Engineer: The target is a bacterial cytidyltransferase-like domain-containing protein: MSVVFVGRFQPLHNGHVSVIQQYTDLVIAIGSSQYSRSADNPLNFAERLWCLQQVTTAPIVAVPDIHDDAHWVEHLLNIVYTVTPTVDGVISGNAHVQRLCQAAGVTVIPIVPTLPIDATALRQLIRQHNPIWKQYVPTVIHQSIEPIIAQTPA

The starting nanobody, numbered sequentially rather than by an antibody scheme, is: QVQLVESGGGSVQAGGSLRLSCAASGYTSKYFVIAWFRQAPGKGDERVAVIRISNGATNYADSVKGRFTISQDNAKNTVYLQMNSLKPEDTALYYCASREGLIGNDEYLNWGQGTQVTVSS

Folding the sequences together gives this model.
């Protein structure tokens, strides 16, 4: 079963790692890959790629936003097909991505949340210098992400 | 009018090798995919290997990874399945199938007749 996990990973957290570990045939698609140093996208593509590479050997692709809902699934799949021949399902926690995939006839695999906190809340905790964020993020990436996220404006 | 014709099946002892061929014609889509399926007695179909013709990207079922290799020869319009280290569990009817769409028709719409592979212990 060949699946694609679509996310922004801003930052990568243990909920993402839990999803990655459930699949042996996975491609990771980093969405909004063109943005960095903003409130919602503090990390650039290379920084997100490096973080993921600490926890998986799965192929990782960049999926820049195209601001065109009608062609987004085709855009995603054309990129993913450079690294895998077929896709049997798309994993996403994002309701808009889920709706676009469903409308295009792509099987959507839902995520059951495993953390009490999402990436938005994690970014807020990091900016507040609240160390609680550390229990939800792989230790290996703490020093790489903390200064970048803490320095980006809210 | 995609046409798929398999050949190369037969009987072999465990540990042996076979190479299956799928001659494919009549396709024009840049999304064309050929897959090898197998059906063992009393079991459902298993997709064992798949290749995207435009770029040669491949994938395999876990049951055959490291033992089977799918490849293509574009000059001959042929896809091959090299099967090494064969096991009695690999005994099945093997057939190739194709699909042509980005996502729309997820079904494999064109199927070959199949070629029998029998692996004796």

Analyst: All structures and binding effects here are computed predictions, not laboratory measurements.

Engineer: What does I103T+E107G, in the binder's CDR3, do?

Analyst: Predicted binding is improved. I103 lies against target A104 and V106, while the smaller, more polar threonine keeps only V106. Position 107 has no lasting target contact as glutamate or glycine. The contacts don't explain the gain, and neither change can be credited alone. Both carry forward into the parent sequence, the best design so far.

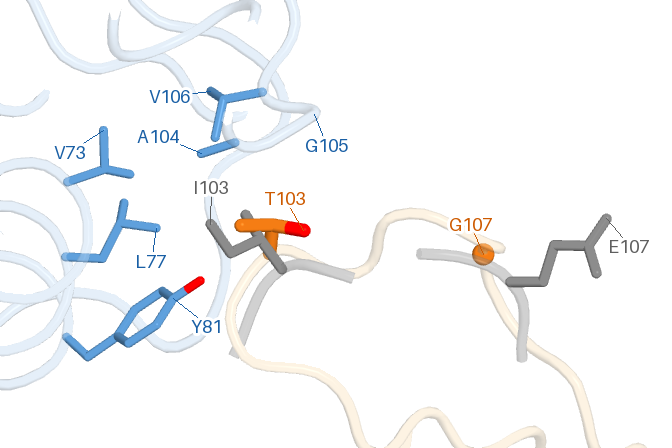
I103T+E107G near target Y81, A104 and V106, with old side chains gray, new ones orange and target residues blue. These views use one predicted model apiece and draw its polar contacts as dashes; a bond that most other predictions lack is treated as absent in the text.

Engineer: How about T58S, in CDR2?

Analyst: It is predicted to be helpful and joins the parent sequence. Serine keeps the hydroxyl and drops a methyl, and both residues only graze target P85. Elsewhere, binder N105 gains contact with target G105, so the benefit may come from a small shift in how the nanobody sits.

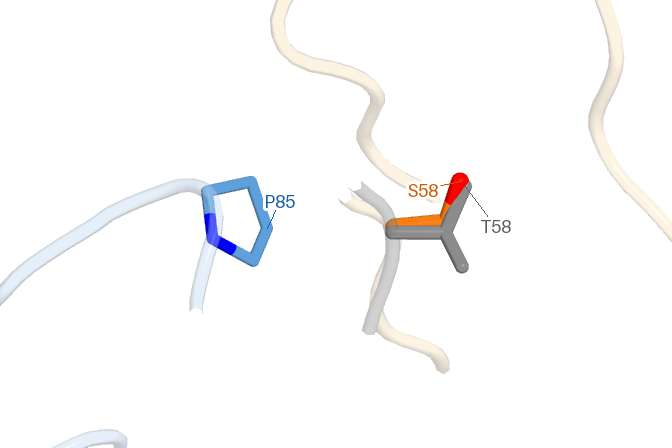
T58S beside target P85.

Engineer: What happens with Y31W+R52P, in CDR1 and CDR2?

Analyst: Predicted binding is greatly reduced, and the variant cannot be placed reliably on the target. In the parent sequence, Y31 hydrogen-bonds to target E74, while R52 rests against target Y81 and P85 and hydrogen-bonds to the P85 backbone. Tryptophan lacks tyrosine's hydroxyl, and proline has neither arginine's reach nor its donor groups. Either loss could matter, and this variant doesn't separate them.

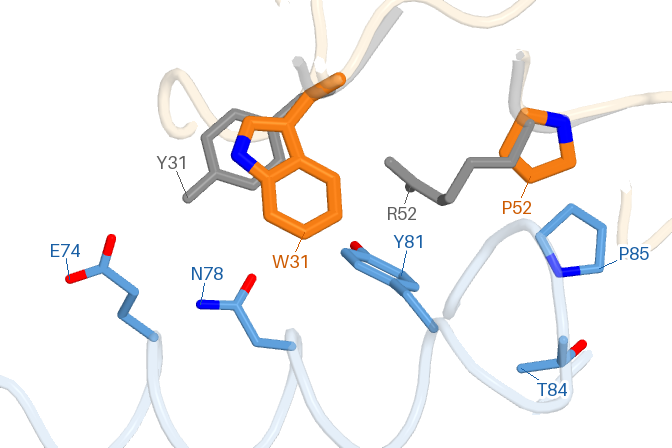
Y31W+R52P laid onto the parent pose, with target E74, Y81 and P85.

Engineer: And E100D, which shortens an acidic side chain in CDR3?

Analyst: Predicted binding is essentially unchanged. Neither residue makes a persistent contact with the target, and the charge is the same, which fits a neutral result. The parent sequence keeps E100.

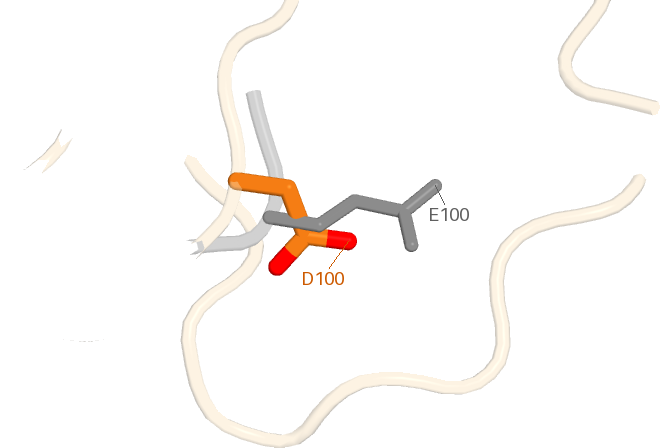
E100D, with no target residue near enough to be drawn.

Engineer: What does R52N do in CDR2?

Analyst: It is predicted to be very harmful, leaving no dependable bound arrangement. Asparagine can donate hydrogen bonds, but it is neutral and much shorter than arginine. It probably cannot lie along target Y81 and P85 while also reaching the P85 backbone. R52 stays.

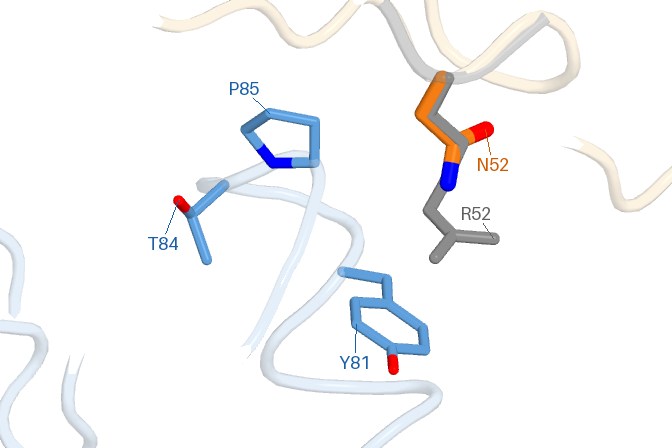
R52N superimposed on the parent pose, near target Y81, T84 and P85.

Engineer: How does N55S, in the same loop, fare?

Analyst: This change improves predicted binding. Serine preserves asparagine's hydrogen bond to the backbone of target Y81 and adds contact with target T82. Binder A57 also gains contact with target V83. The shorter side chain plausibly lets CDR2 settle closer to the end of this target helix. The parent sequence now carries S55.

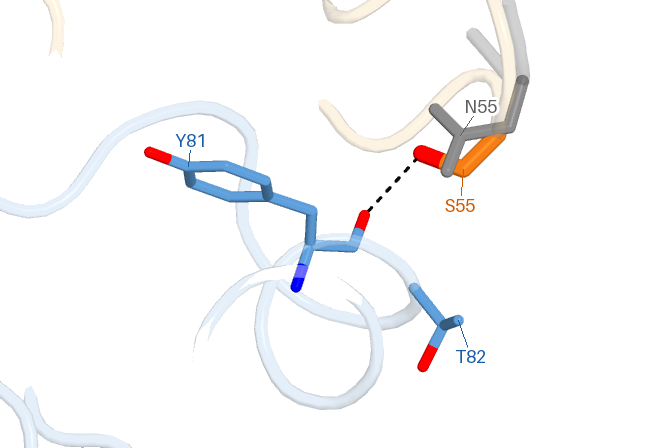
N55S with target Y81 and T82.

Engineer: What about A57G, also in CDR2?

Analyst: Predicted binding is sharply reduced. Alanine fits against target V83, T84 and P85, whereas glycine only brushes P85. Binder S55 also loses its hydrogen bond to the target Y81 backbone. Removing the methyl takes away packing surface and may loosen the loop, which would explain the effect on its neighbor. A57 is retained.

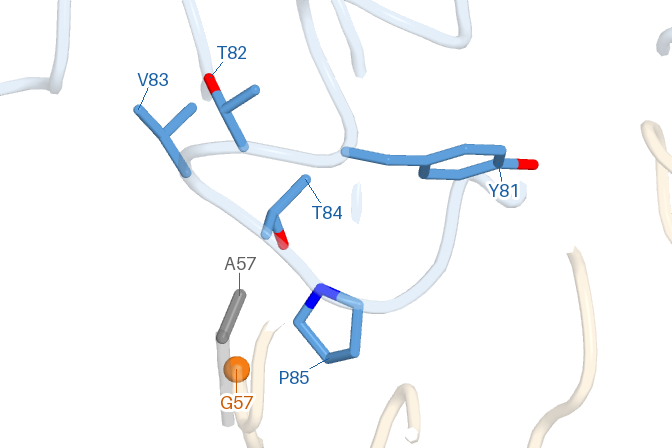
A57G beside the target stretch from Y81 to P85.

Engineer: What comes of T103W, in CDR3?

Analyst: It is predicted to be harmful, so threonine stays. Both residues contact target V106, and the large indole ring finds no additional partner. Its bulk may be awkward here, though the contacts show no specific cause.

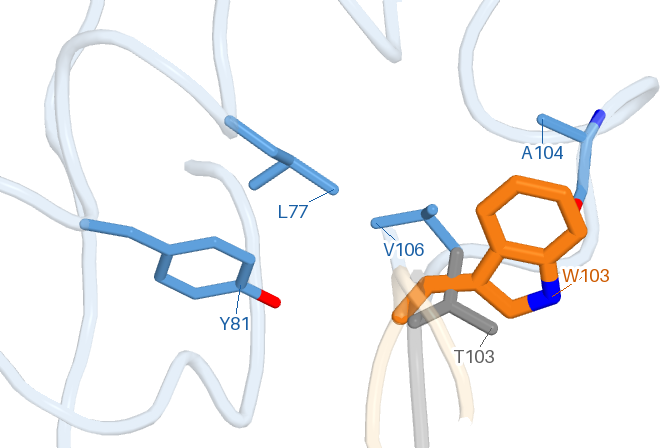
T103W with target L77, Y81, A104 and V106.

Engineer: And R52I, putting a branched hydrophobic residue in CDR2?

Analyst: Predicted binding is greatly reduced, and no trustworthy pose emerges. Isoleucine offers a nonpolar surface that might suit the rings of target Y81 and P85, but it is shorter than arginine and its side chain cannot hydrogen-bond to the P85 backbone. Hydrophobicity alone seems insufficient, and the change is dropped.

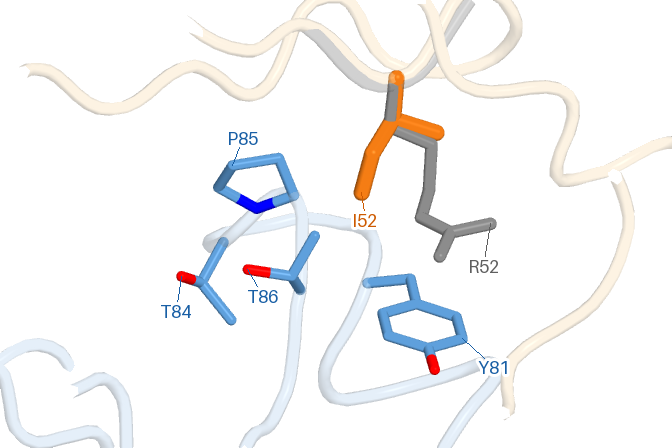
R52I laid onto the parent pose, with target Y81, P85 and T86.

Engineer: What about an aromatic residue there, R52Y?

Analyst: That is predicted to be very harmful too, with the binder's placement left uncertain. Tyrosine has both a packing surface and a hydrogen-bond donor, but its rigid ring probably cannot follow arginine's path along target Y81 and P85. It also lacks the positive charge. The parent sequence keeps arginine.

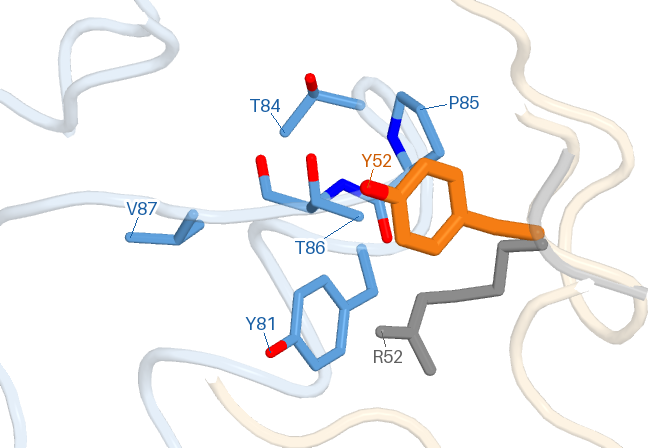
R52Y superimposed on the parent pose, near target Y81 and T84 through V87.

Engineer: How does I51P, one position earlier in CDR2, turn out?

Analyst: Predicted binding is severely reduced, and there is no reliable model of the complex. I51 makes only glancing contact with target P85, so lost packing against the target is an unlikely cause. Proline restricts the backbone and removes its amide hydrogen, which may distort the segment that presents binder R52. The change is not kept.

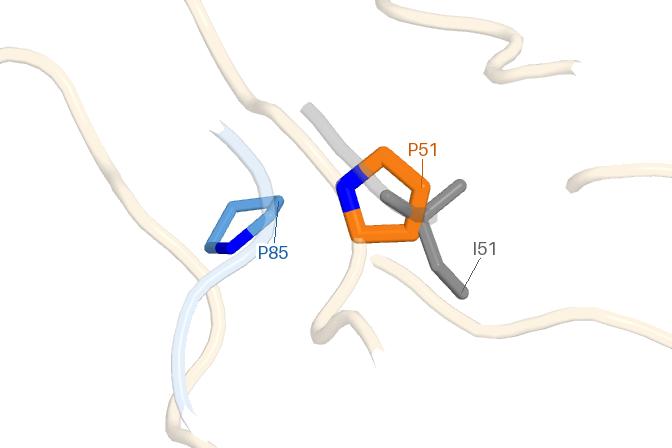
I51P laid onto the parent pose beside target P85.

Engineer: And I51F at that position?

Analyst: It reduces predicted binding, though less than proline does. Phenylalanine skims target P85 just as isoleucine does, so the contacts offer no explanation. Taken together, the two variants suggest that I51 supports the shape of CDR2, and it remains in place.

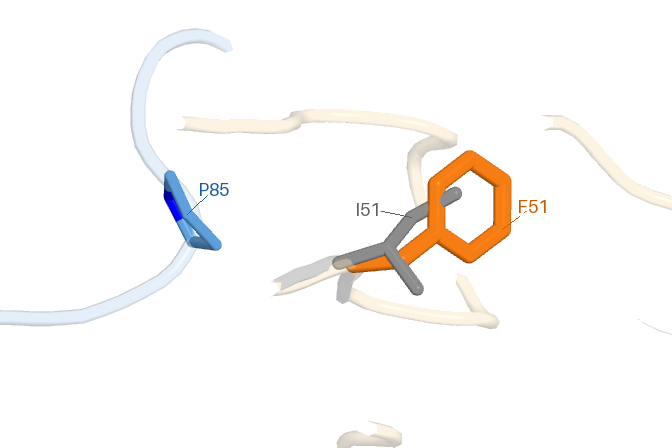
I51F next to target P85.

Engineer: What does V33L do in CDR1?

Analyst: It is predicted to be harmless, with no clear gain. Valine lightly touches target P85 and T86. The longer leucine sits more firmly against P85, but binder R99 loses its contact with target T86. These effects may cancel, and the parent sequence keeps V33.

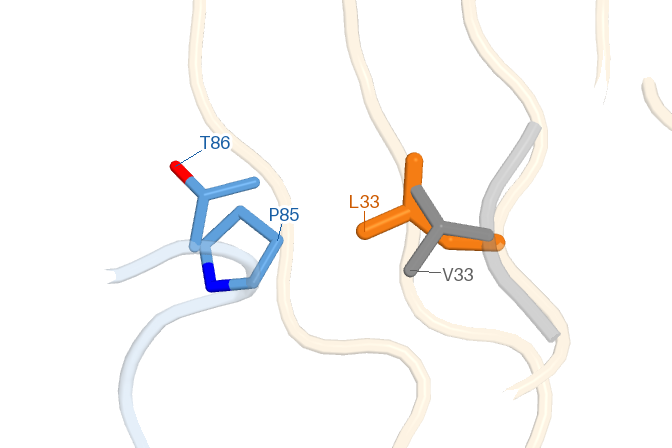
V33L with target P85 and T86.

Engineer: Back in CDR2, what is the effect of A57Q?

Analyst: Predicted binding is reduced. Glutamine keeps alanine's contacts with target V83, T84 and P85, and adds both packing and a backbone hydrogen bond at target T82. The extra contacts therefore don't account for the result. Confining a long, flexible polar side chain and stripping away its water may cost more than they return. Alanine stays.

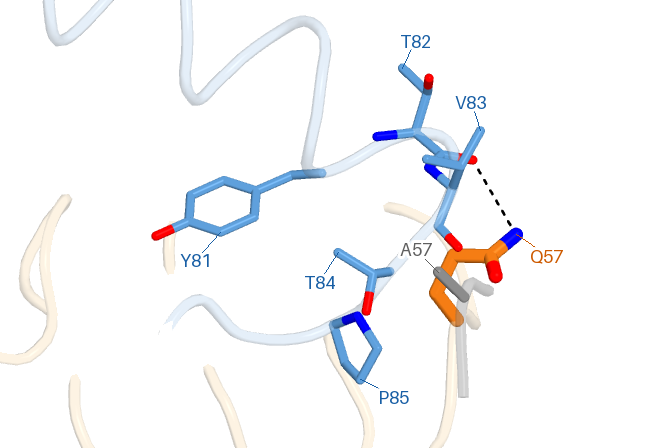
A57Q alongside target T82, V83, T84 and P85.

Engineer: How about T103H, in CDR3?

Analyst: The change is predicted to be harmful and is not carried forward. Histidine retains the contact with target V106, adds one with target G105 and hydrogen-bonds to the backbone of target A104. Those gains leave the decline unexplained, but alongside the tryptophan result, it suggests that this site suits a compact side chain better than a ring.

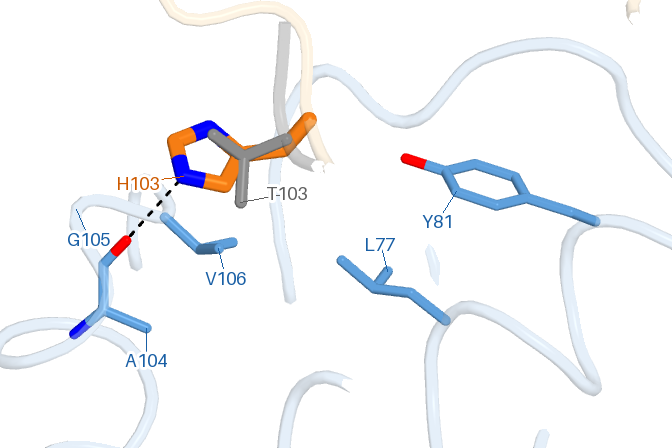
T103H near target A104, G105 and V106.

Engineer: What happens with S58A, in CDR2?

Analyst: It leaves predicted binding about unchanged. Serine and alanine both sit at the fringe of target P85, so the hydroxyl appears to contribute little. Since serine outperforms threonine, a small, unbranched residue may be what counts. S58 remains in the parent sequence.

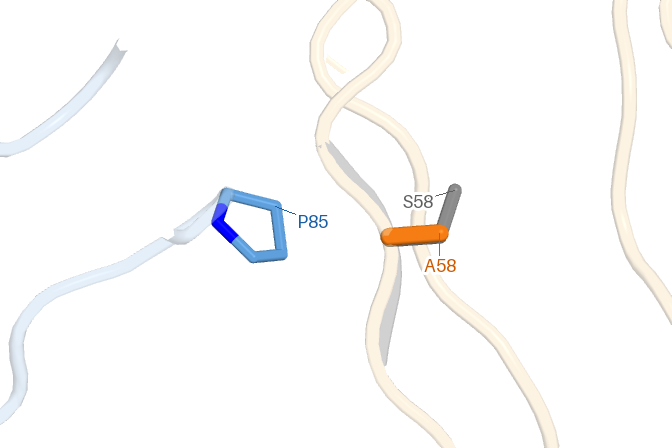
S58A beside target P85.

Engineer: And V33D, in CDR1?

Analyst: Predicted binding is strongly reduced. Like valine, aspartate scarcely reaches target P85 and T86. Binder V50 gains contact with T86, while binder R99 loses it. That loss also occurs with the harmless V33L, so it is unlikely to be the whole cause. More plausibly, a negative charge is costly in this partly sheltered spot. Valine is kept.

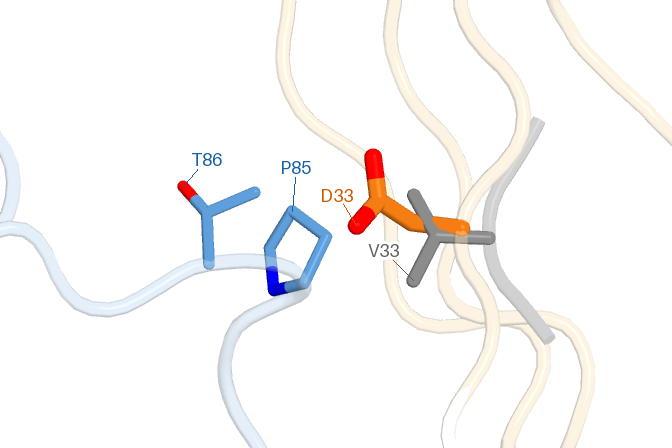
V33D with target P85 and T86.

Engineer: What does R52L do in CDR2?

Analyst: It is predicted to be very harmful. Leucine still lies against target Y81 and P85, but the hydrogen bond to the P85 backbone is gone. Binder Y31 gains a hydrogen bond to target N78 and contact with Y81, while binder L102 loses contact with target E74. Because the local packing survives, arginine's charged, hydrogen-bonding tip is probably what leucine fails to replace. R52 stays.

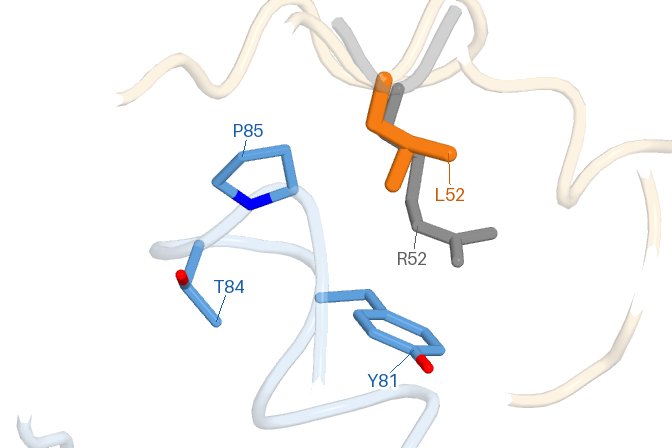
R52L near target Y81, T84 and P85.

Engineer: Which design is best overall?

Analyst: The one carrying N55S+T58S+I103T+E107G. Its predicted binding is greatly improved over the start, and its interface is modelled with confidence. Its sequence is: QVQLVESGGGSVQAGGSLRLSCAASGYTSKYFVIAWFRQAPGKGDERVAVIRISSGASNYADSVKGRFTISQDNAKNTVYLQMNSLKPEDTALYYCASREGLTGNDGYLNWGQGTQVTVSS

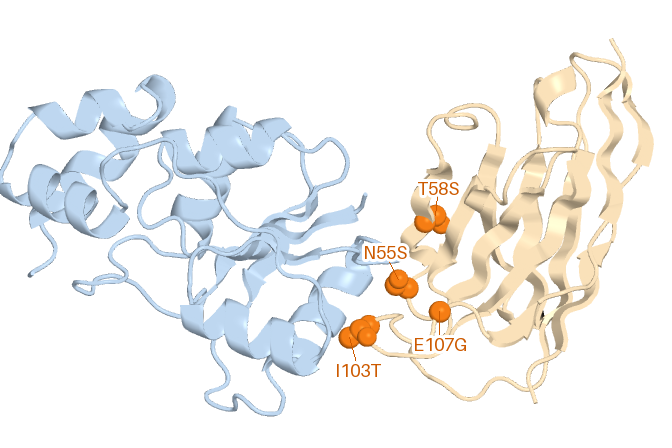
The whole final complex, with the target pale blue, the binder pale orange and side chains that differ from the start as orange spheres.

Engineer: So what does this target want from a binder?

Analyst: The predictions favor a CDR2 that fits closely against target Y81 through P85, where a helix runs into a loop and offers backbone groups for hydrogen bonding. At binder position 52 they favor arginine, which combines packing with a bond to the target backbone. They prefer a small hydrogen-bonding serine at 55, alanine at 57, and serine or alanine at 58.

Around that core, binder V50 and N59 contact target P85, and N59 hydrogen-bonds to target S2 and D25. Binder Y31 bonds to target E74. In CDR3, R99 meets target T86, L102 lies against target E74 and L77 and bonds through its backbone to target Y81, and N105 bonds to the backbone of target G105. None of these binder residues is changed alone, so their preferences are less certain. At binder position 103, facing target V106, compact threonine is favored over tryptophan or histidine.

The predictions argue against replacing binder R52, putting proline or phenylalanine at 51, using glycine or glutamine at 57, or placing aspartate at 33, where valine or leucine is tolerated. They also caution against choosing a larger side chain just for its extra contacts, since at both 57 and 103 those come with reduced predicted binding.